Mutating a minibinder against a Rad60/SUMO-like domain

The target was the Rad60/SUMO-like domain-containing protein from the IRL clade, possibly just one domain of it.

Target sequence: MSNMASNDDKLASKGKSLVKAEDDGIVYVKISIKGLDGRELFFKVNQDKFLVRAFKKYCEEMELEYHTMQFLLDDGQRIRGEHQTPKMLNVENGAEITAANPQTGGGGPTL

Starting binder sequence: PSIREIARRWVDAYEAEGENLEPLDYIPVPPGSGFSRAEIDRFFDEFDRIRFRRIRRARAAAQ

A model of the two together, with the target as the first chain:
């Protein structure tokens, strides 16, 4: 007799969509940026914000010119910091971004 | 100085530069700190603890 109401348990059994919001309602991702010289800076970044501000901060701290730098994923893919967020790139905690200067990457001093 | 005290100095520096504590675009670890991975995680945790306490105080004061 009650077989036609069997779908009621679906509503009671659905799990909550897990969103681990901080008090500000934002999900952050932990990353590092490492230059070819081995200098590394760790960041916690808003997953919904473009990476450009973190890239500029790395350059500021390392005394580099932002516009001369490339930022690369593990697979060598170039990140466009002004247009790409950690979420768009599917970046996870512990990701390492390589900072390279293609104009001076082989231009060390003559020994 | 403890990691908690270093984190407090960083939160203070953010506020002194006029940055909002929410939403926060990014948090760098102090350059040259020499922190291990465990200490980096602790620094971020302490930074957020201090930041969210201040946010809650500010919200309460605005009511």
């Amino acid at each position: 007799m009650s077989n036609m109401a069997s779908n009621d348990d679906k509503l009671a059994s659905k799990g909550k969509s897990l969103v681990k919001a901080e008090d500000d309602g934002i999900v952050y991702v932990k990353i590092s940026i490492k230059g070819l010289d081995g200098r590394e800076l760790f960041f916690k970044v808003n997953q919904d914000k473009f990476l450009v501000r973190a890239f500029k901060k790395y350059c500021e701290e390392m005394e580099l010119e932002y516009h001369t730098m490339q930022f690369l994923l593990d697979d060598g893919q170039r990140i466009r910091g002004e247009h790409q967020t950690p979420k768009m790139l599917n970046v996870e905690n512990g990701a390492e971004i390589t900072a390279a200067n293609p104009q001076t990457g082989g231009g060390g001093p003559t020994l | 100085p403890s990691i908690r005290e270093i984190a407090r100095r960083w939160v203070d520096a953010y506020e002194a530069e006029g940055e909002n504590l929410e939403p926060l675009d990014y948090i760098p670890v102090p350059p040259g700190s020499g922190f291990s991975r465990a200490e980096i995680d602790r620094f971020f945790d302490e930074f957020d603890r201090i930041r969210f306490r201040r946010i809650r105080r500010a919200r309460a004061a605005a009511q």

All structures and binding effects described here were computed, and none was measured.

Introducing F44Y, in the binder's second helix, gave a decline in predicted binding. The phenylalanine had rested against K30, F43 and K44 on the target's strands. Tyrosine adds only a hydroxyl, but the mutant could not be placed reliably on the target, so the cause remained unclear.

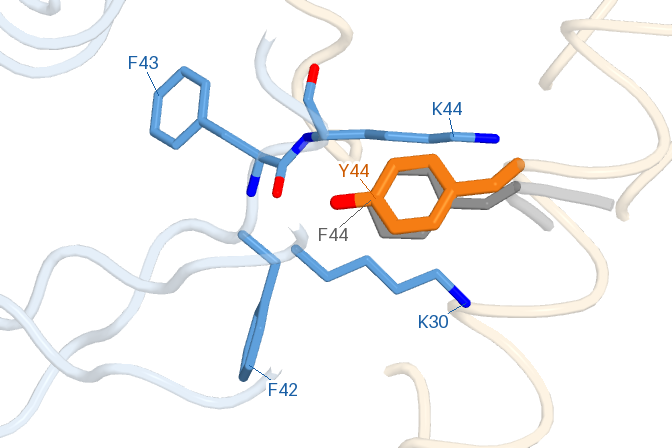
F44Y beside target K30, F42, F43 and K44, with the old side chain gray, the new one orange and target residues blue. The close-ups each come from a single predicted structure, whose polar contacts are dashed; the discussion ignores those that don't recur across predictions.

With P23N, in a binder loop, predicted binding improved. Proline had only grazed target I26, whereas asparagine packed against it. Binder L24 lost its packing on target Y28, but binder D48 no longer lay near the like-charged target E22. Replacing a rigid proline may have let the loop settle better. This mutant became the current lead.

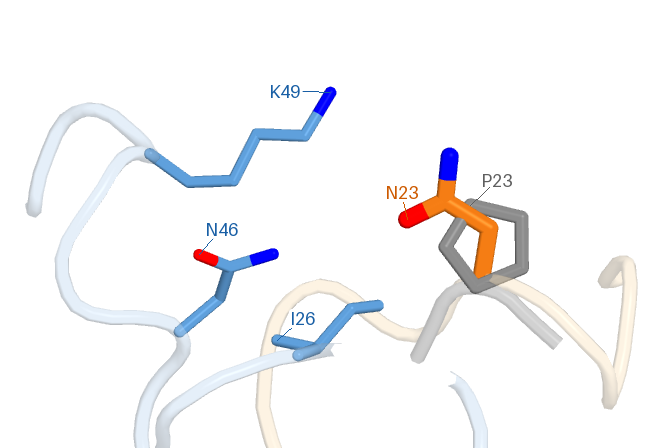
P23N beside target I26, N46 and K49.

In the F52Y mutant, the binder's predicted hold on the target was weaker. F52, on the second helix, had lain against the target's acidic loop of E22, D23 and D24. Tyrosine made no lasting contact, and binder D48 again approached target E22. Lost packing and renewed repulsion may have combined, and the mutation was dropped.

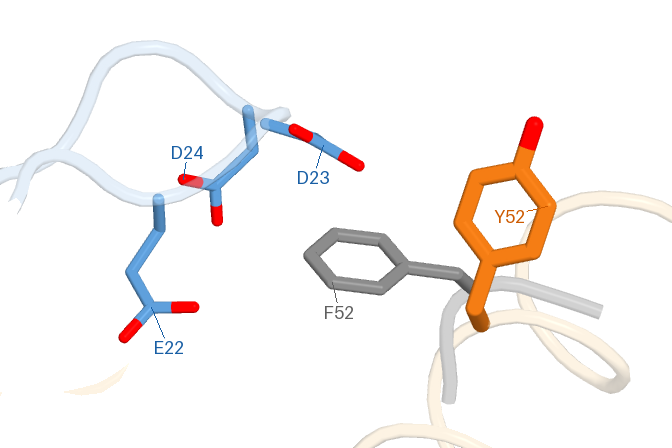
F52Y beside target E22, D23 and D24.

With I27W in place, the binder was predicted to bind about as before. In the binder's strand, both residues packed on target Y28 and K44 and formed a backbone hydrogen bond with K44, a bond that needs no particular side chain. Elsewhere, binder P28 gained target L41 and binder F44 gained target F42, while binder F52 left the acidic loop. These changes may have cancelled, and I27 stayed.

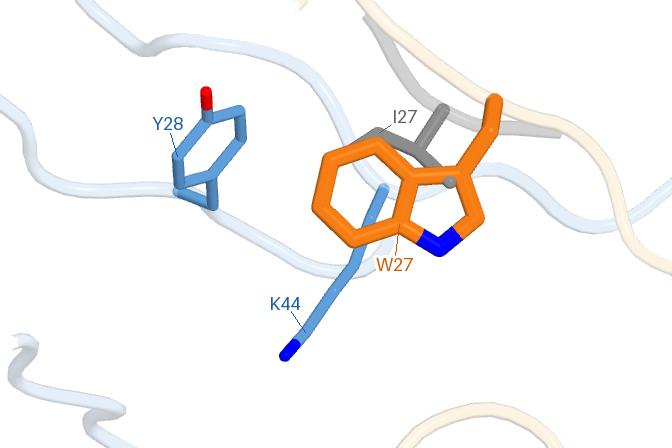
I27W beside target Y28 and K44.

When F44K was introduced, the prediction was for much looser binding. No dependable pose emerged. Lysine removed the ring that had packed on target K30, F43 and K44, and would presumably have put a positive charge between two target lysines. F44 was retained.

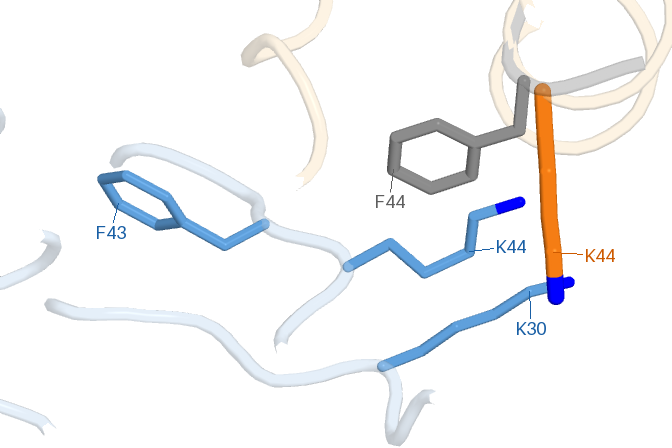
F44K, laid onto the earlier design's pose, beside target K30, F43 and K44.

Predicted binding placed L24E far below the current lead. This binder loop residue had hydrogen-bonded to target Y28 through its backbone, and the glutamate mutant had no trustworthy pose. A negative charge may have been unwelcome near the target's acidic loop, though no contacts could confirm that. L24 stayed.

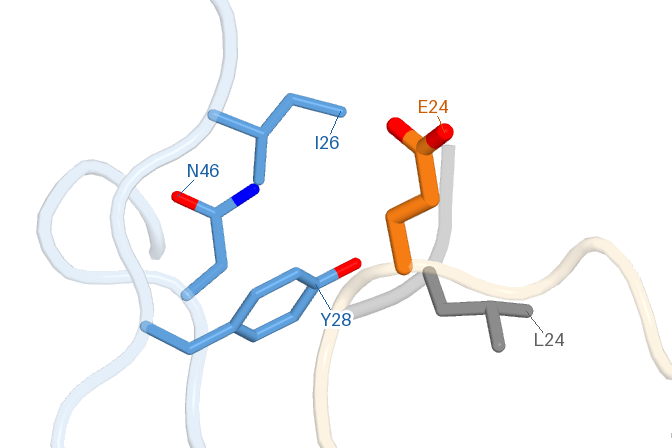
L24E beside target I26, Y28 and N46.

Introducing I40L, on the second helix, brought a decline in predicted binding. Both side chains packed on target F42, and the mutant even added packing between binder Y26 and target A54 and a hydrogen bond between binder R51 and target Y28. The contacts did not explain the loss, and isoleucine was kept.

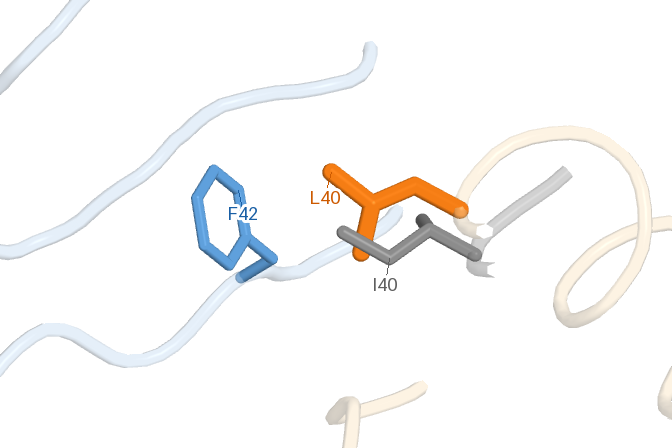
I40L beside target F42.

With E22K in the binder's loop, predicted binding was essentially unchanged. Glutamate had only brushed target D24 and I26, and lysine did the same while also skimming Y28, probably too lightly for the charge reversal to matter. Binder N23 gained a hydrogen bond to target N46, but binder R51 traded its salt bridge with target D24 for a place near the like-charged target K44. The mutation was not kept.

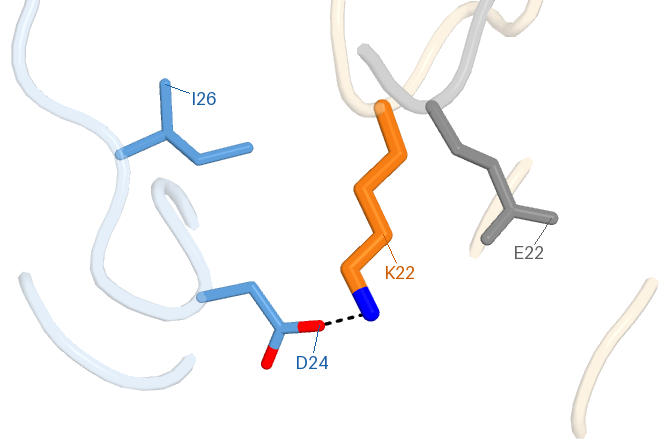
Binder mutation E22K beside target D24 and I26.

In the E19G mutant, the predicted hold was stronger. The loop glutamate had formed a salt bridge with target R53, while glycine made no persistent contact. However, binder L24 regained its packing on target Y28 and formed a backbone hydrogen bond to target N46, and binder Y26 reached target A54. Glycine's flexibility plausibly seated these residues better, outweighing the salt bridge. The current lead now carried E19G/P23N.

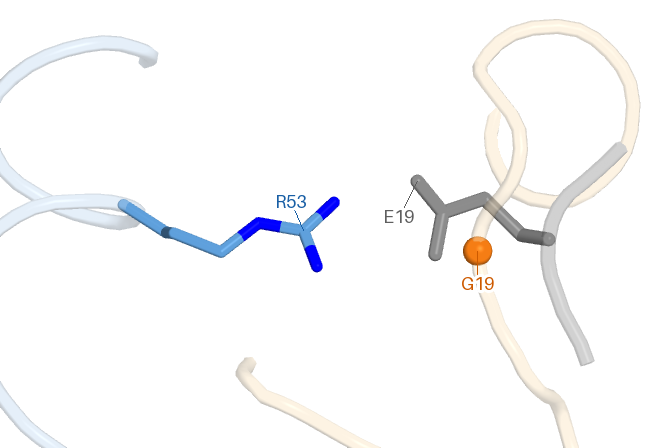
E19G beside target R53.

Once F44Y was made in this new background, the binder was predicted to bind much more loosely. Tyrosine kept the packing on target K30, F43 and K44 and added hydrogen bonds to the backbone of F43 and K44. Yet binder F52 lost target E22, and binder D48 moved near that glutamate. Accommodating the hydroxyl may have disturbed the helix further along. The mutation was set aside.

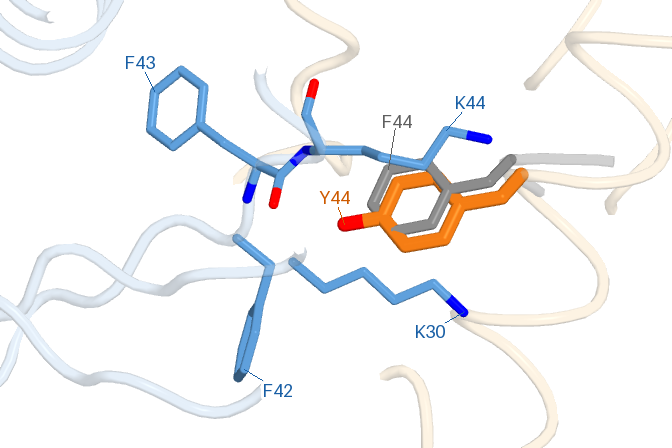
F44Y beside target K30, F42, F43 and K44.

Introducing N23W led to much looser predicted binding. In the current lead, the backbone of binder N23 hydrogen-bonded to target K49. Tryptophan merely packed against that lysine, and binder D48 again neighboured target E22. The bulky ring probably shifted the loop out of hydrogen-bonding position, and N23 was retained.

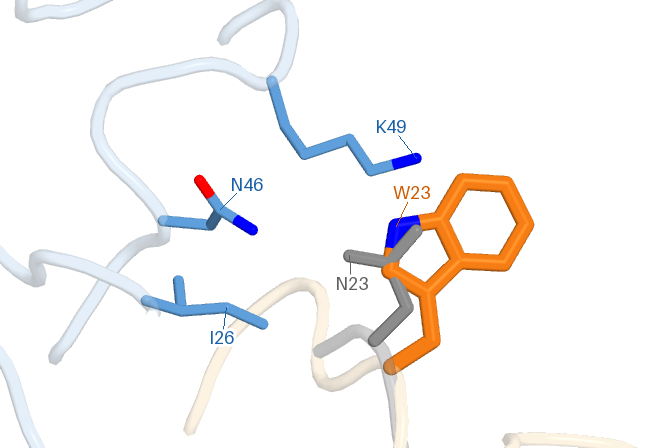
N23W beside target I26, N46 and K49.

The prediction for R56H, late in the second helix, fell far below the current lead. Neither residue touched the target consistently, and the only contact change was binder D48 nearing target E22. Removing a positive charge near an acidic loop might have mattered, but the contacts hardly accounted for so large a drop. R56 stayed.

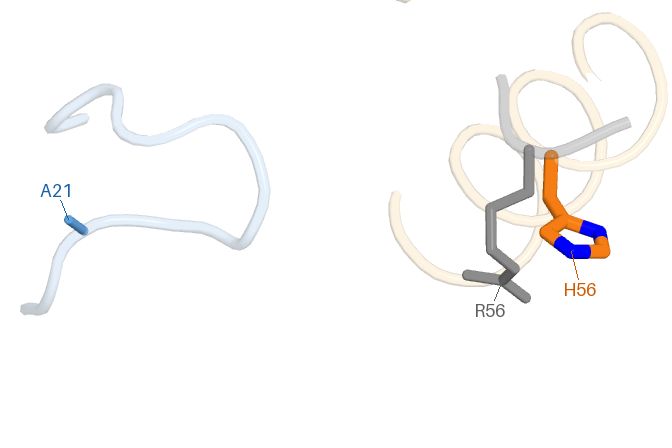
R56H beside target A21.

Introducing P28V/F44Y gave a large improvement in predicted binding. In the binder's strand, valine kept proline's packing on target F43 and K57 and added L41. Tyrosine again packed on target K30, F43 and K44 and hydrogen-bonded to the backbone of the latter two, while binder N23 gained a further hydrogen bond to target K49.

F44Y alone had fared badly in the same background, so P28V made the difference when tyrosine was present. Valine suits strands and may have positioned the binder to exploit the hydroxyl. However, P28V was never tried alone, so tyrosine's contribution was unknown. Both mutations joined the current lead.

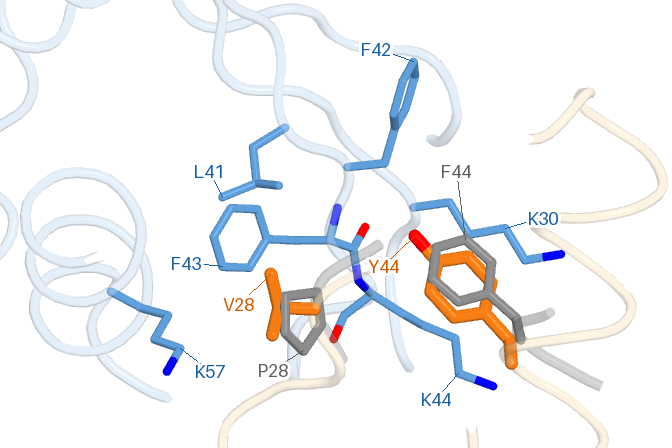
P28V/F44Y beside target K30, L41, F42, F43, K44 and K57.

With Y44L, predicted binding deteriorated sharply. Leucine still touched target K30 and K44 but lost F43 and the hydrogen bonds to the target's backbone, suggesting that the site needed an aromatic ring's reach. Binder E17, on the first helix, also lost its salt bridge with target K57, and binder N23 lost a hydrogen bond to target K49. Y44 was kept.

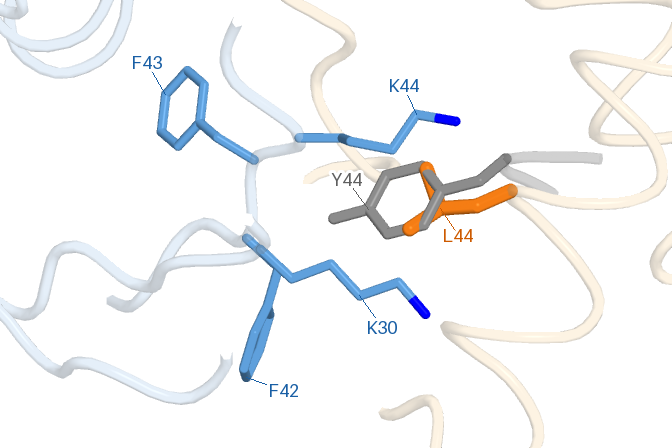
Y44L beside target K30, F42, F43 and K44.

In the N23Q/V29W mutant, the predicted hold was far weaker. Binder N23 had hydrogen-bonded to target K49, and binder V29, just past the strand, had packed on target F42 and paired with its backbone. The mutant had no reliable pose. Glutamine's length or tryptophan's bulk could have been responsible, and neither was carried forward.

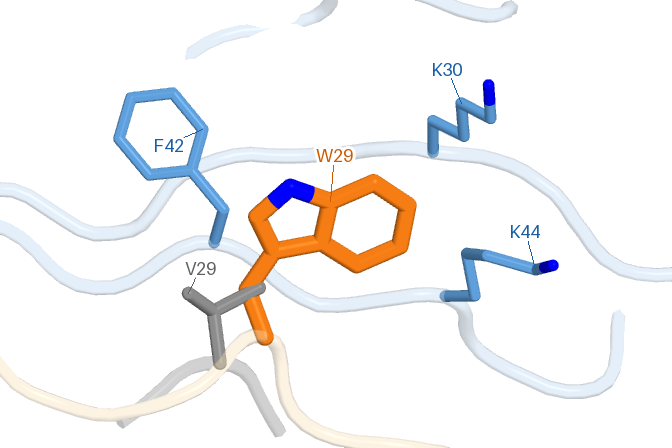
V29W beside target K30, F42 and K44.

With N23W/D25Q in place, the binder was predicted to bind much more loosely. Tryptophan lost the hydrogen bonds to target K49 and found no stable contact. Glutamine kept the backbone bond with target N46 and the packing on R53, but being neutral it could not retain aspartate's salt bridges to K49 and R53. Binder L24 also lost target Y28 and N46. N23W had already hurt alone in an earlier lead, so the cost of D25Q was uncertain. Both were dropped.

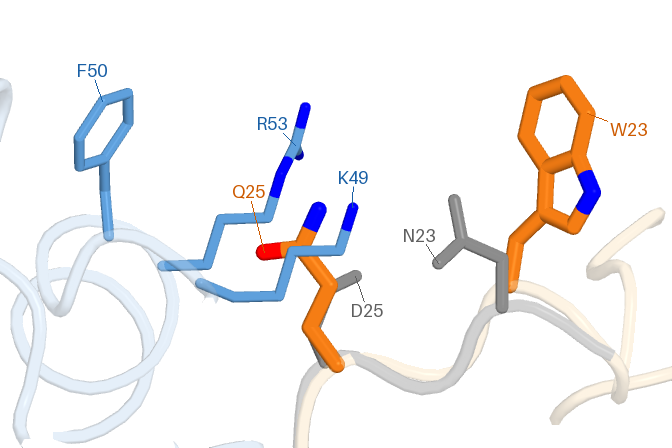
N23W/D25Q beside target K49, F50 and R53.

When L24I/Y44W was introduced, much looser binding was predicted. The pose shifted, and isoleucine only skimmed target I26, Y28 and N46, losing leucine's packing on Y28 and backbone bond to N46. Tryptophan packed on target K30, F42 and K44, giving up F43 and tyrosine's hydrogen bonds. Either change of shape could have displaced the binder, and neither was kept.

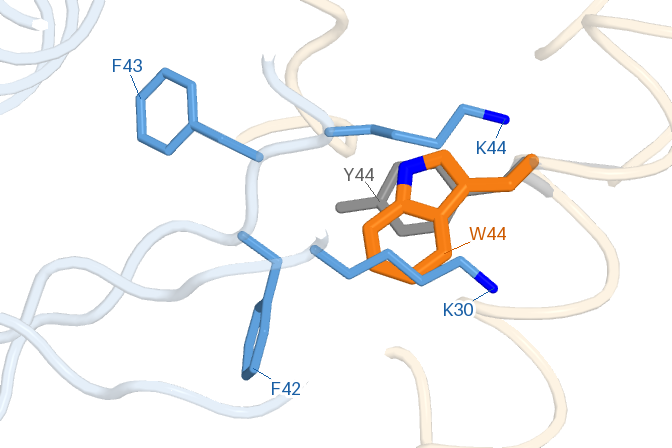
Y44W, with the old binder laid onto the new pose, beside target K30, F42, F43 and K44.

Predicted binding placed I40W far below the current lead. Tryptophan still packed on target F42, but binder Y44 lost its hydrogen bond to the backbone of target F43, and binder N23 lost its bonds to target K49. Since the similarly sized leucine had also hurt, this site probably depended on isoleucine's shape as well as its size. I40 stayed.

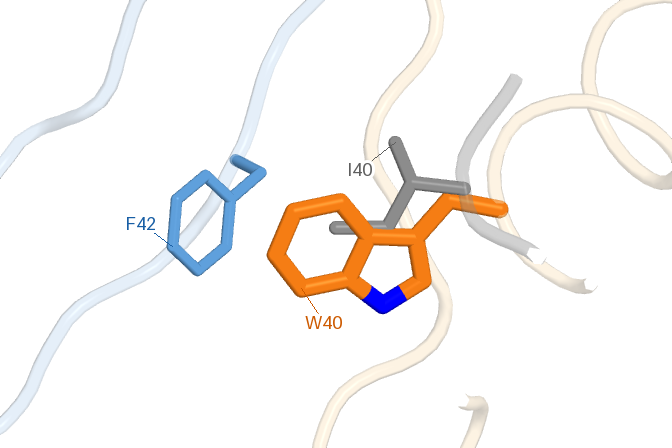
I40W beside target F42.

The best design was E19G/P23N/P28V/F44Y, which had a confidently modelled interface and was predicted to bind far better than the starting binder.

Final binder sequence: PSIREIARRWVDAYEAEGGNLENLDYIVVPPGSGFSRAEIDRFYDEFDRIRFRRIRRARAAAQ

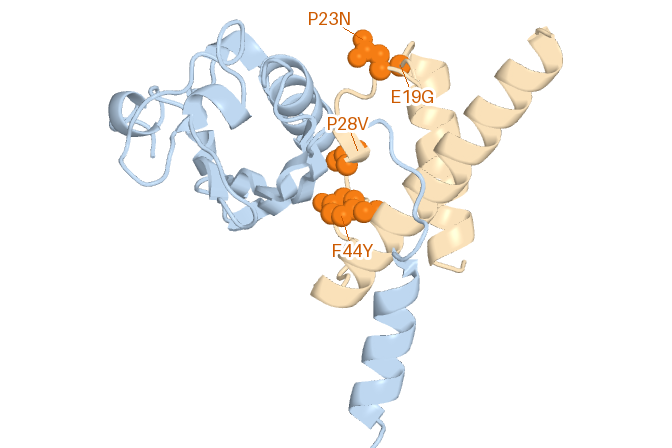
The whole final complex, with the target pale blue, the binder pale orange and side chains that differ from the start as orange spheres.

Overall, the predictions favored a binder whose D25, I27 and V29 paired through their backbones with target N46, K44 and F42. Binder Y26 and V28 supplied aromatic and compact hydrophobic packing between the target's strand and helix, both touching target F43 and K57. The preceding loop did best with glycine at 19, asparagine at 23, leucine at 24 and aspartate at 25, the last facing target K49 and R53.

On the binder's second helix, the predictions favored isoleucine at 40, phenylalanine at 52 and a single aromatic ring at 44, where tyrosine did well only alongside V28. Charges were largely complementary, with binder D41 and D48 meeting target K30 and K44, and binder R51 and R56 meeting target D24 and E22.

The predictions disfavored tryptophan at binder positions 23 and 40, leucine at 40 or 44, lysine at 44, glutamate at 24, tyrosine at 52 and histidine at 56. Poses that brought binder D48 near target E22 also repeatedly accompanied weaker predicted binding.